# Recognition of a BrnT family toxin by a minibinder

The surface that this 73-residue minibinder covered on a bacterial BrnT family toxin comprised one face of a helix, several β-strands and their adjoining loops. It offered exposed backbone and hydrophobic side chains, bordered by charges of both signs. All structures and binding outcomes described here were computed rather than measured.

Target sequence: MNANVSFEEAKTVFDNPLAVIFTDEAHSTDESREIIIGHSQRNRLMLIAFTERQDSIRIISARPATRQEREDYEQNAL

Starting binder: NNEAEKNSPDTIWWTPAFVRIIRTAEAEVRAGVSIESVVEAATVEIKKHVRESPLSLSQQVQIVTRRLERILQ

Predicted structure:
Amino acid sequence: MNANVSFEEAKTVFDNPLAVIFTDEAHSTDESREIIIGHSQRNRLMLIAFTERQDSIRIISARPATRQEREDYEQNAL
Amino acid sequence: NNEAEKNSPDTIWWTPAFVRIIRTAEAEVRAGVSIESVVEAATVEIKKHVRESPLSLSQQVQIVTRRLERILQ
């Protein structure tokens, strides 16, 4: 976890209806890894890697989005 | 080993209602109901429970849809 991002803040991204999920194709097919990009409850744009379990999701990593990622997100969100 | 990950603070557990909705949707797709119809029905059920969930309506629908697509692949 990034030093300035708590798991509690990261979880709030999943409650954001504007957040977008996509598959991280850079990883192997032996375990699915997903990415969610969206604003947290603290209004920070976060990039969160997670994996789907049987009855849950597990956050792998979370950090604020870079400037480039924000620009890309703003283009796709419109 | 899956045991080490069950008690982690980094986990968002699905509600029992959401688990039931997913299992029902999966059974319907396996029985040949179109994904579009199954997702529409699941969305109605998700809306009934959205306030108790840590996931938004949009995220729950996306999770269901992606699971159903995996069944058909």
């Amino acid at each position: 976890m990034n030093a300035n991002v708590s798991f509690e803040e990261a979880k709030t991204v999943f409650d954001n209806p504007l957040a977008v999920i996509f598959t991280d194709e850079a990883h192997s097919t032996d375990e699915s890894r997903e990415i969610i990009i969206g604003h947290s409850q603290r209004n920070r744009l976060m990039l969160i890697a997670f994996t789907e379990r049987q009855d849950s999701i597990r956050i792998i990593s979370a950090r604020p989005a870079t400037r480039q990622e924000r620009e890309d997100y703003e283009q796709n969100a419109l | 080993n899956n045991e080490a990950e069950k008690n982690s603070p980094d986990t968002i557990w699905w509600t029992p209602a959401f688990v039931r909705i997913i299992r029902t949707a999966e059974a319907e797709v396996r029985a040949g109901v179109s994904i579009e119809s199954v997702v529409e029905a699941a969305t109605v059920e998700i809306k009934k429970h959205v306030r108790e969930s840590p996931l938004s309506l949009s995220q729950q629908v996306q999770i269901v849809t992606r699971r159903l697509e995996r069944i058909l692949q």

Each mutant was made from, and compared with, the best design up to that point, called the baseline.

## The hydrophobic patch and its charged borders

With L55→F, in a binder loop, predicted affinity declined. The leucine had rested against target F14, and the mutant could not be placed reliably on the target. A rigid aromatic ring may fit this patch less comfortably than leucine.

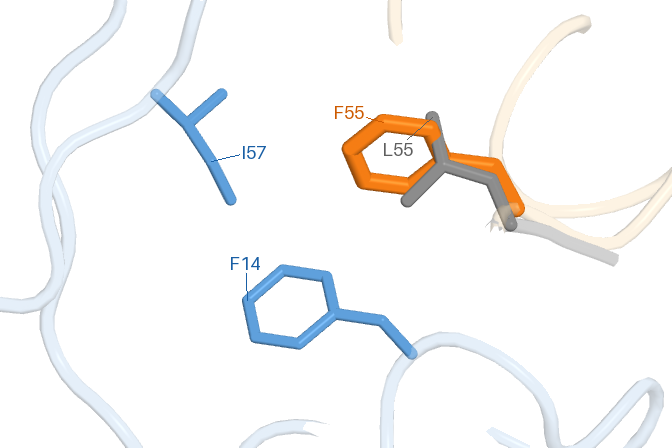
L55→F beside target F14 and I57, with the old side chain gray, the new one orange and target residues blue. In every panel, a dashed line is a polar contact in that particular model; some don't hold up in repeat predictions, and the text doesn't count them.

As for R67→Y, in binder helix 4, predicted binding ended up far worse. The arginine had formed a salt bridge with target E52 and hydrogen bonds to the backbone of target R53 and Q54. No dependable complex emerged, but tyrosine lacks the charge and multiple donors that probably suited this site.

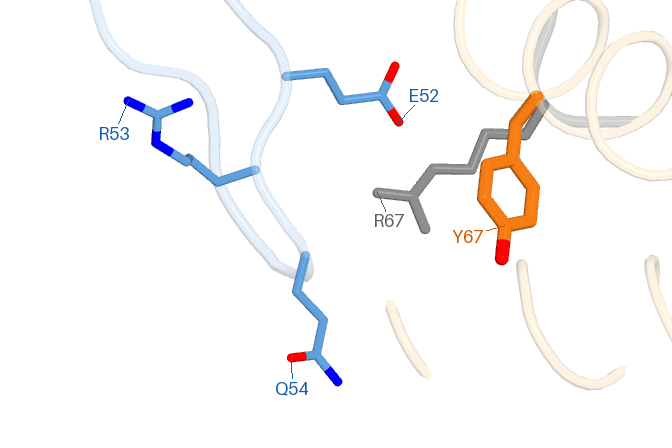
R67→Y laid onto the earlier pose, near target E52, R53 and Q54.

Modelled binding by the mutant combining D10→E and R66→E trailed the baseline by a wide margin. Binder D10, in the loop before strand 1, had paired with target R58, and R66 in helix 4 with target E34. One replacement lengthened an acid and the other reversed a charge, but the resulting pose was uncertain and their effects could not be separated.

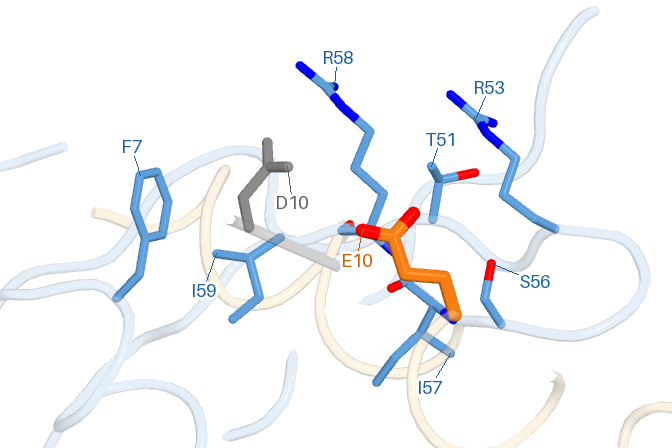
D10→E laid onto the earlier pose, near target F7, R58 and I59.

## The strand pairing and its flanks

The W14→F mutant showed greatly improved predicted binding and became the baseline. Just beyond binder strand 1, phenylalanine kept the backbone hydrogen bond with target D55 and the packing against target D55, S56 and I57, while giving up contact with E52. The smaller ring may have seated more easily. Helix 4 contacts also shifted: binder Q59 reached target I21 and R66 paired with target E52, while their respective hydrogen bonds to target N16 and T23 disappeared.

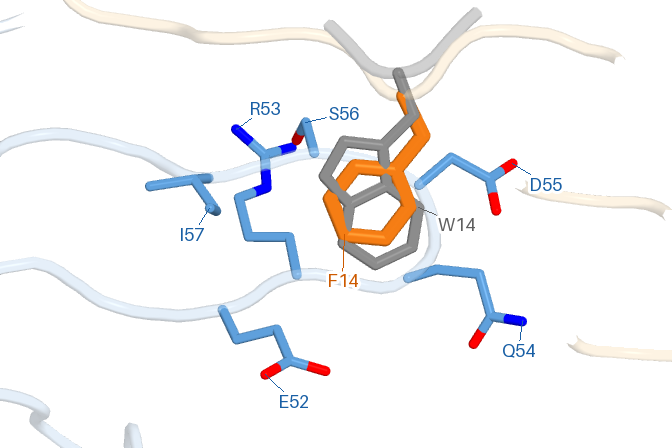
W14→F beside target residues E52 through I57.

Between the baseline and the mutant carrying D10→V and W13→K, the better predicted binder was the baseline. Valine kept the backbone bond with target I59 but lost the salt bridge to target R58. In strand 1, lysine only grazed target S56, against which tryptophan had rested. Binder P9 and T11 also lost their hydrogen bonds to target K11, suggesting a loosened segment.

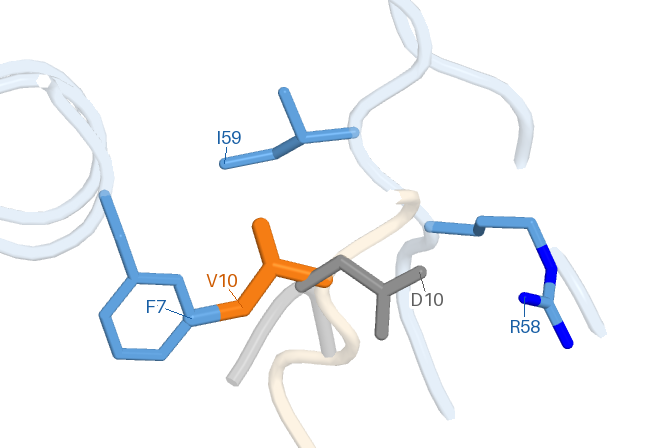
D10→V beside target F7, R58 and I59.

With D10→L and I63→V together, computed affinity fell sharply. Leucine removed the charge facing target R58, and valine shortened a helix 4 side chain that had touched target E52. The mutant had no trustworthy pose, so the cause remained unresolved.

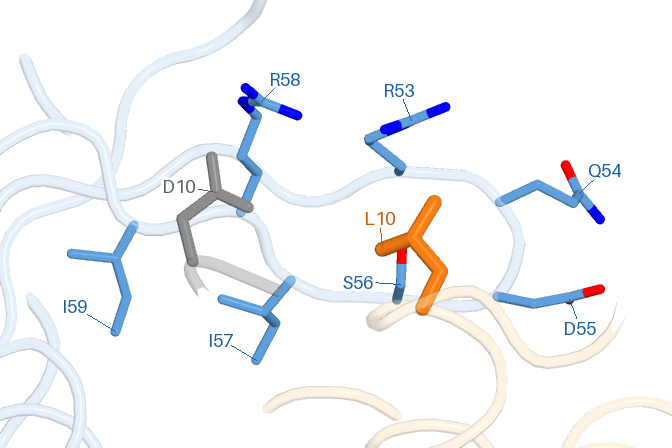
D10→L laid onto the earlier pose, beside target residues R53 through I59.

## The central loop, helix 4 and the outer surface

As for L55→F with R67→K, the binder was predicted to bind far worse. Phenylalanine preserved the contacts with target F14 and I57. Lysine retained the salt bridge to target E52 but lost the bonds to the backbone of R53 and Q54. Charge alone may be insufficient there, although L55→F had already been unfavorable by itself.

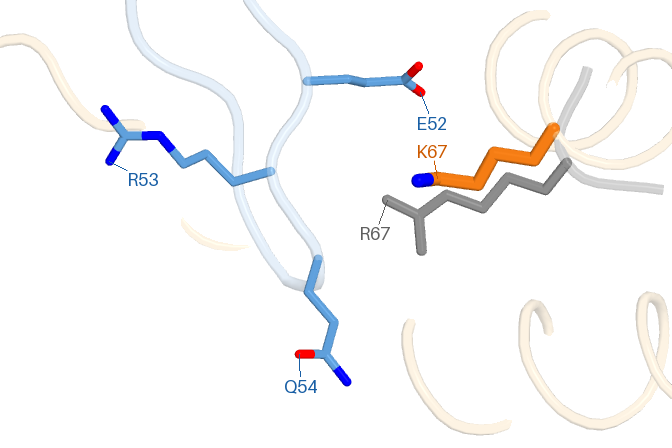
R67→K beside target E52, R53 and Q54.

Predicted binding by the mutant with F14→V and Q62→R fell far behind the baseline. Valine removed the binder ring that had lain along target D55 to I57, while arginine put a charge in helix 4 near hydrophobic target I21. Either could have mattered, and the modelling settled on no reliable arrangement.

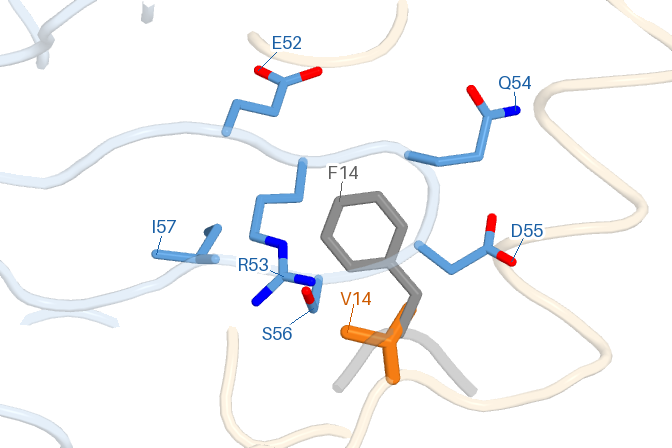
Binder F14→V laid onto the earlier pose, beside target residues E52 through I57.

The L55→T mutant showed reduced binding in the prediction. Leucine had covered target F14 and I57, whereas threonine merely brushed target F14 and D15. It was probably too short and polar for this patch.

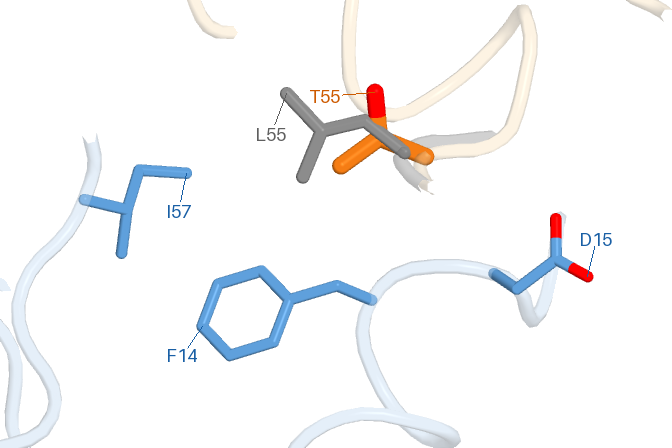
L55→T beside target F14, D15 and I57.

Of the baseline and the mutant with P54→K and Q62→W, neither was clearly the better predicted binder. Loop position 54 stayed at the fringe of the target helix. Tryptophan lay against target I21 and E34, where glutamine had only skimmed I21, but the added contact brought the pair no evident advantage.

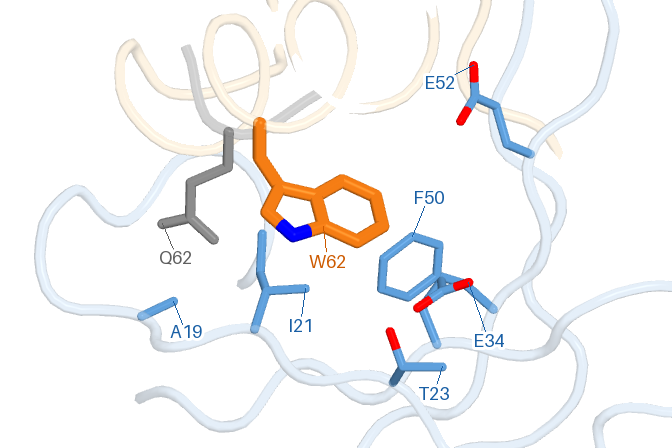
Q62→W near target A19, I21, T23 and E34.

With N1→Q and T24→I, predicted affinity held steady. Neither the binder's N-terminus nor this helix 2 position made persistent contact with the target, before or after replacement.

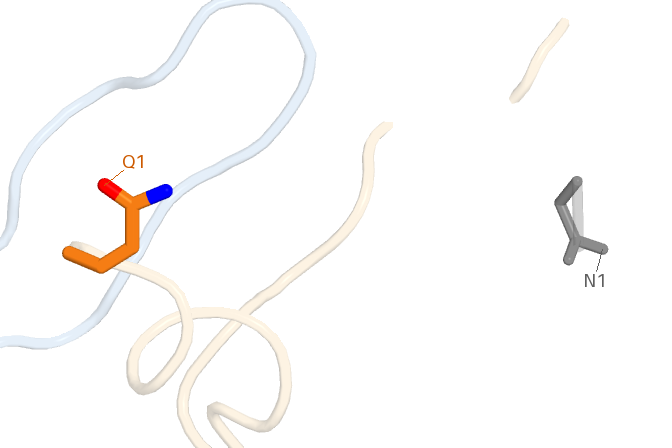
N1→Q, with the old binder laid onto the new pose and no target residue close enough to draw.

## Around the target helix

As for W13→P with Q59→V, the binder ended up with far better predicted binding, and both replacements joined W14→F in the baseline. Proline scarcely touched target S56, where tryptophan had packed, but may have restrained the binder's backbone in a useful shape. In helix 4, valine kept glutamine's contact with target F14, offering the ring a nonpolar partner, and gave up target I21. Binder S56 and Q62 gained hydrogen bonds to the target backbone at N16 and A19, respectively, while R66 lost its pairing with target E52. Neither replacement could be credited alone.

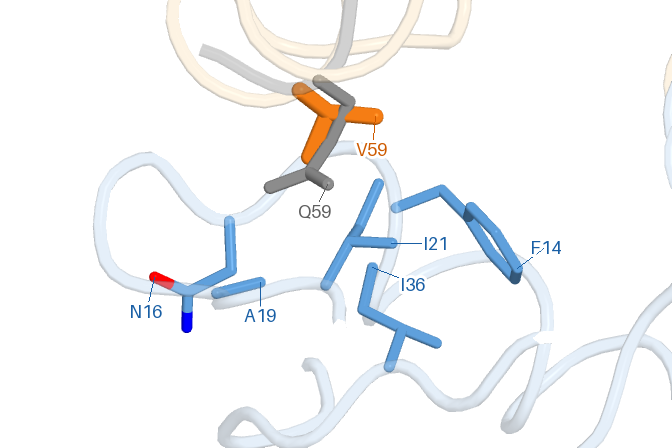
Q59→V among target F14, N16, A19, I21 and I36.

Computed binding by the mutant with D10→N and S56→F trailed the new baseline. Asparagine held the backbone of target I59 but lacked the charge to pair with R58. In the binder's central loop, phenylalanine spread over target D15, N16 and P17 at the cost of serine's hydrogen bond to N16. The extra packing apparently did not repay the lost polar contacts.

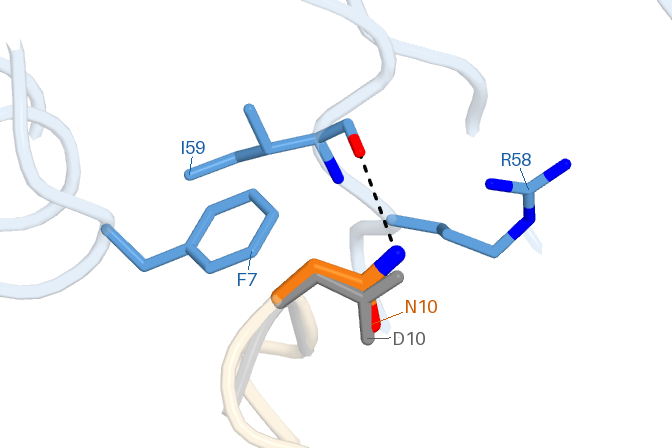
D10→N beside target F7, R58 and I59.

The mutant with D10→V and I12→Y showed greatly reduced predicted binding. The salt bridge to target R58 vanished again, and tyrosine in strand 1 leaned on target I57 instead of target F14. Backbone pairing survived, but binder P9 and T11 released target K11. That had also happened in the earlier D10→V mutant, so it need not reflect tyrosine's bulk.

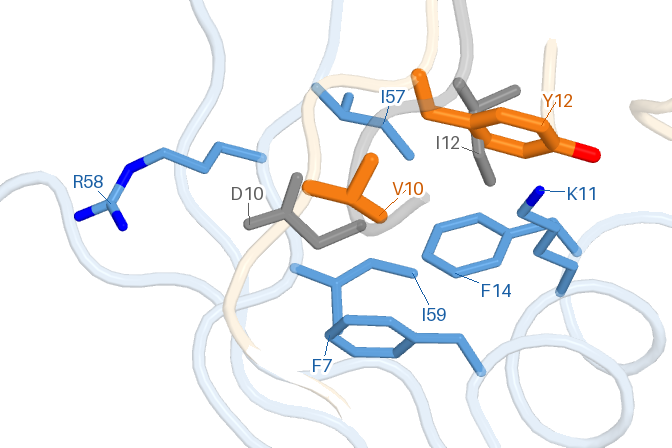
D10→V and I12→Y among target F7, K11, F14, I57, R58 and I59.

Between the baseline and the mutant with D10→A and L55→G, the baseline was by far the better predicted binder. Alanine could not pair with target R58, and glycine abandoned target F14 and I57. Neighboring binder S56 lost its hold on target F14, D15 and N16, perhaps because glycine made the loop more flexible.

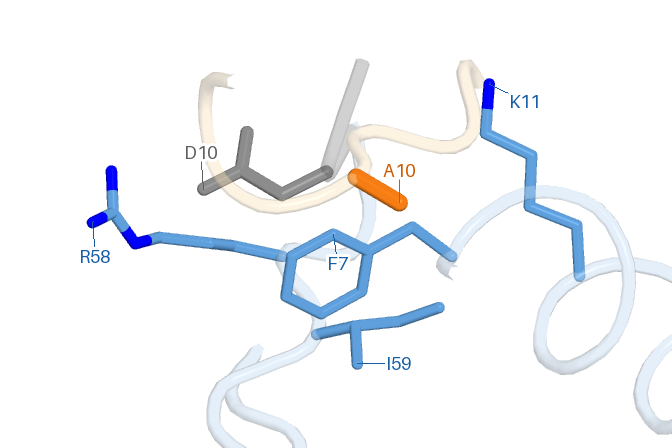
D10→A beside target F7, K11, R58 and I59.

## Helix 4 against the target strands

With I63→H, modelled affinity declined. Isoleucine had sat loosely among target I21, E52 and I57, whereas histidine pressed against E52. A polar ring may suit this partly hydrophobic space poorly, but the contacts did not clearly explain the decline.

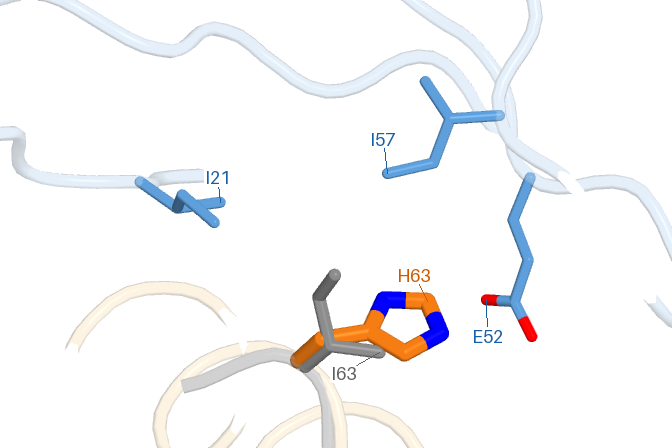
I63→H among target I21, E52 and I57.

As for R66→V, the binder was predicted to bind about as well as before. Arginine had lain across target I21 and F22, hydrogen-bonded to T23 and paired with E34; valine simply rested on T23. Binder R70 switched its salt bridge from target E52 to E34, possibly compensating.

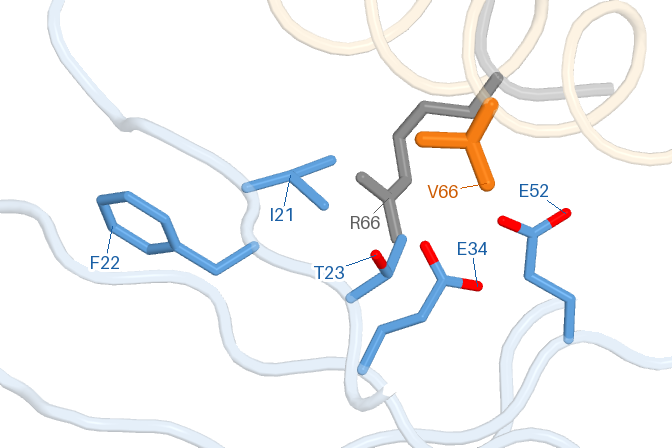
R66→V near target I21, F22, T23, E34 and E52.

Predicted binding by the Q62→I mutant fell short of the baseline. Isoleucine still touched target I21 but could not reproduce glutamine's hydrogen bonds to the backbone of target A19 and I21. Those bonds had been absent from the earlier baseline, which may explain why Q62→W was tolerated then.

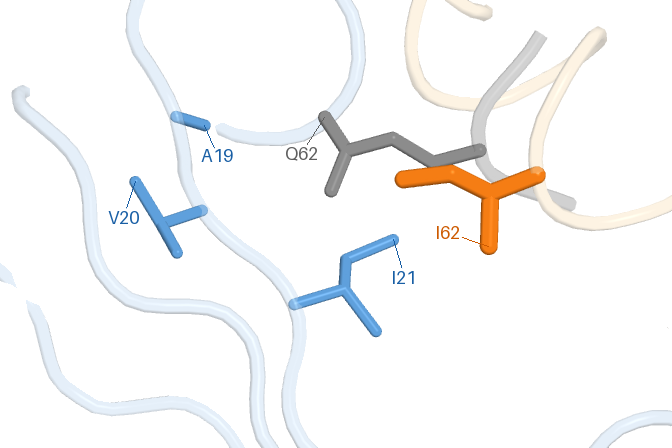
Q62→I beside target A19, V20 and I21.

The mutant with S58→N and R66→V showed essentially unchanged predicted binding. In helix 4, asparagine touched target P17 and bonded to its backbone, as serine had. Valine again rested on target T23, while binder R70 left target E52 for a hydrogen bond to target S32. A salt bridge to target E34 therefore appeared dispensable.

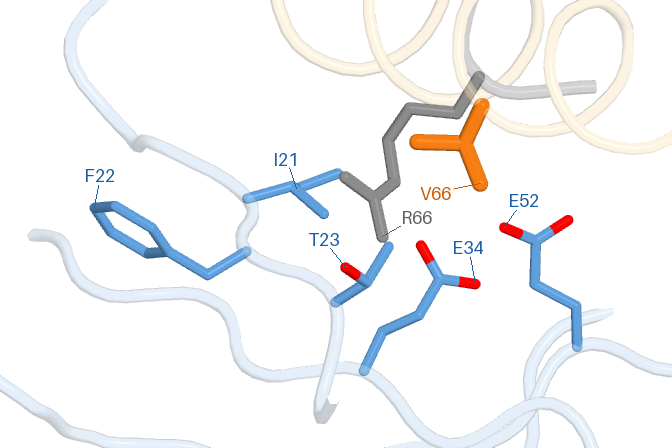
R66→V beside target I21, F22, T23, E34 and E52.

## What the target surface favored

The best design carried W13→P, W14→F and Q59→V. It was predicted to bind far better than the start, with a confidently modelled interface.

Final binder: NNEAEKNSPDTIPFTPAFVRIIRTAEAEVRAGVSIESVVEAATVEIKKHVRESPLSLSVQVQIVTRRLERILQ

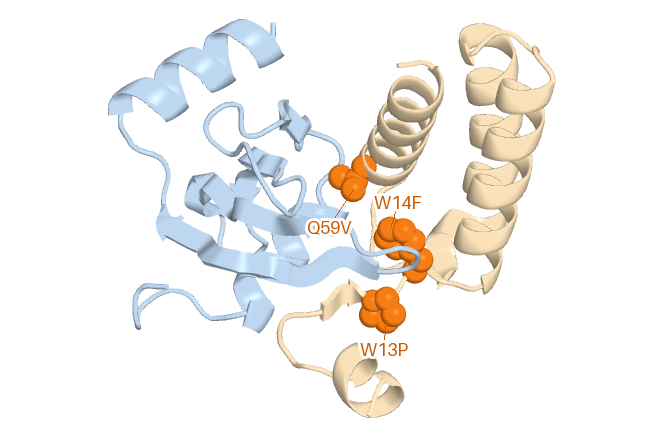
The final complex, with the target pale blue, the binder pale orange and the side chains changed from the start as orange spheres.

The predictions favored a binder whose backbone at positions 10, 12 and 14 paired with target I59, I57 and D55. Phenylalanine suited binder position 14 better than tryptophan. Aspartate at position 10 supplied a short acid for target R58; every mutant lacking it fared worse, though each carried a second replacement. Around target F14, the preferred binder side chains were aliphatic: I12, L55 and V59, the last tested only together with P13.

Binder side chains that hydrogen-bonded to the target backbone were also favored, notably Q62 and R67, which additionally paired with target E52. Binder positions 1, 24, 54, 58 and 66 tolerated some change. The predictions argued against aromatic or small residues at 55, isoleucine at 62, histidine at 63 and loss of arginine at 67. On the weaker evidence of paired replacements, they also discouraged tyrosine at 12, valine at 14, phenylalanine at 56, arginine at 62 and an acid at 66.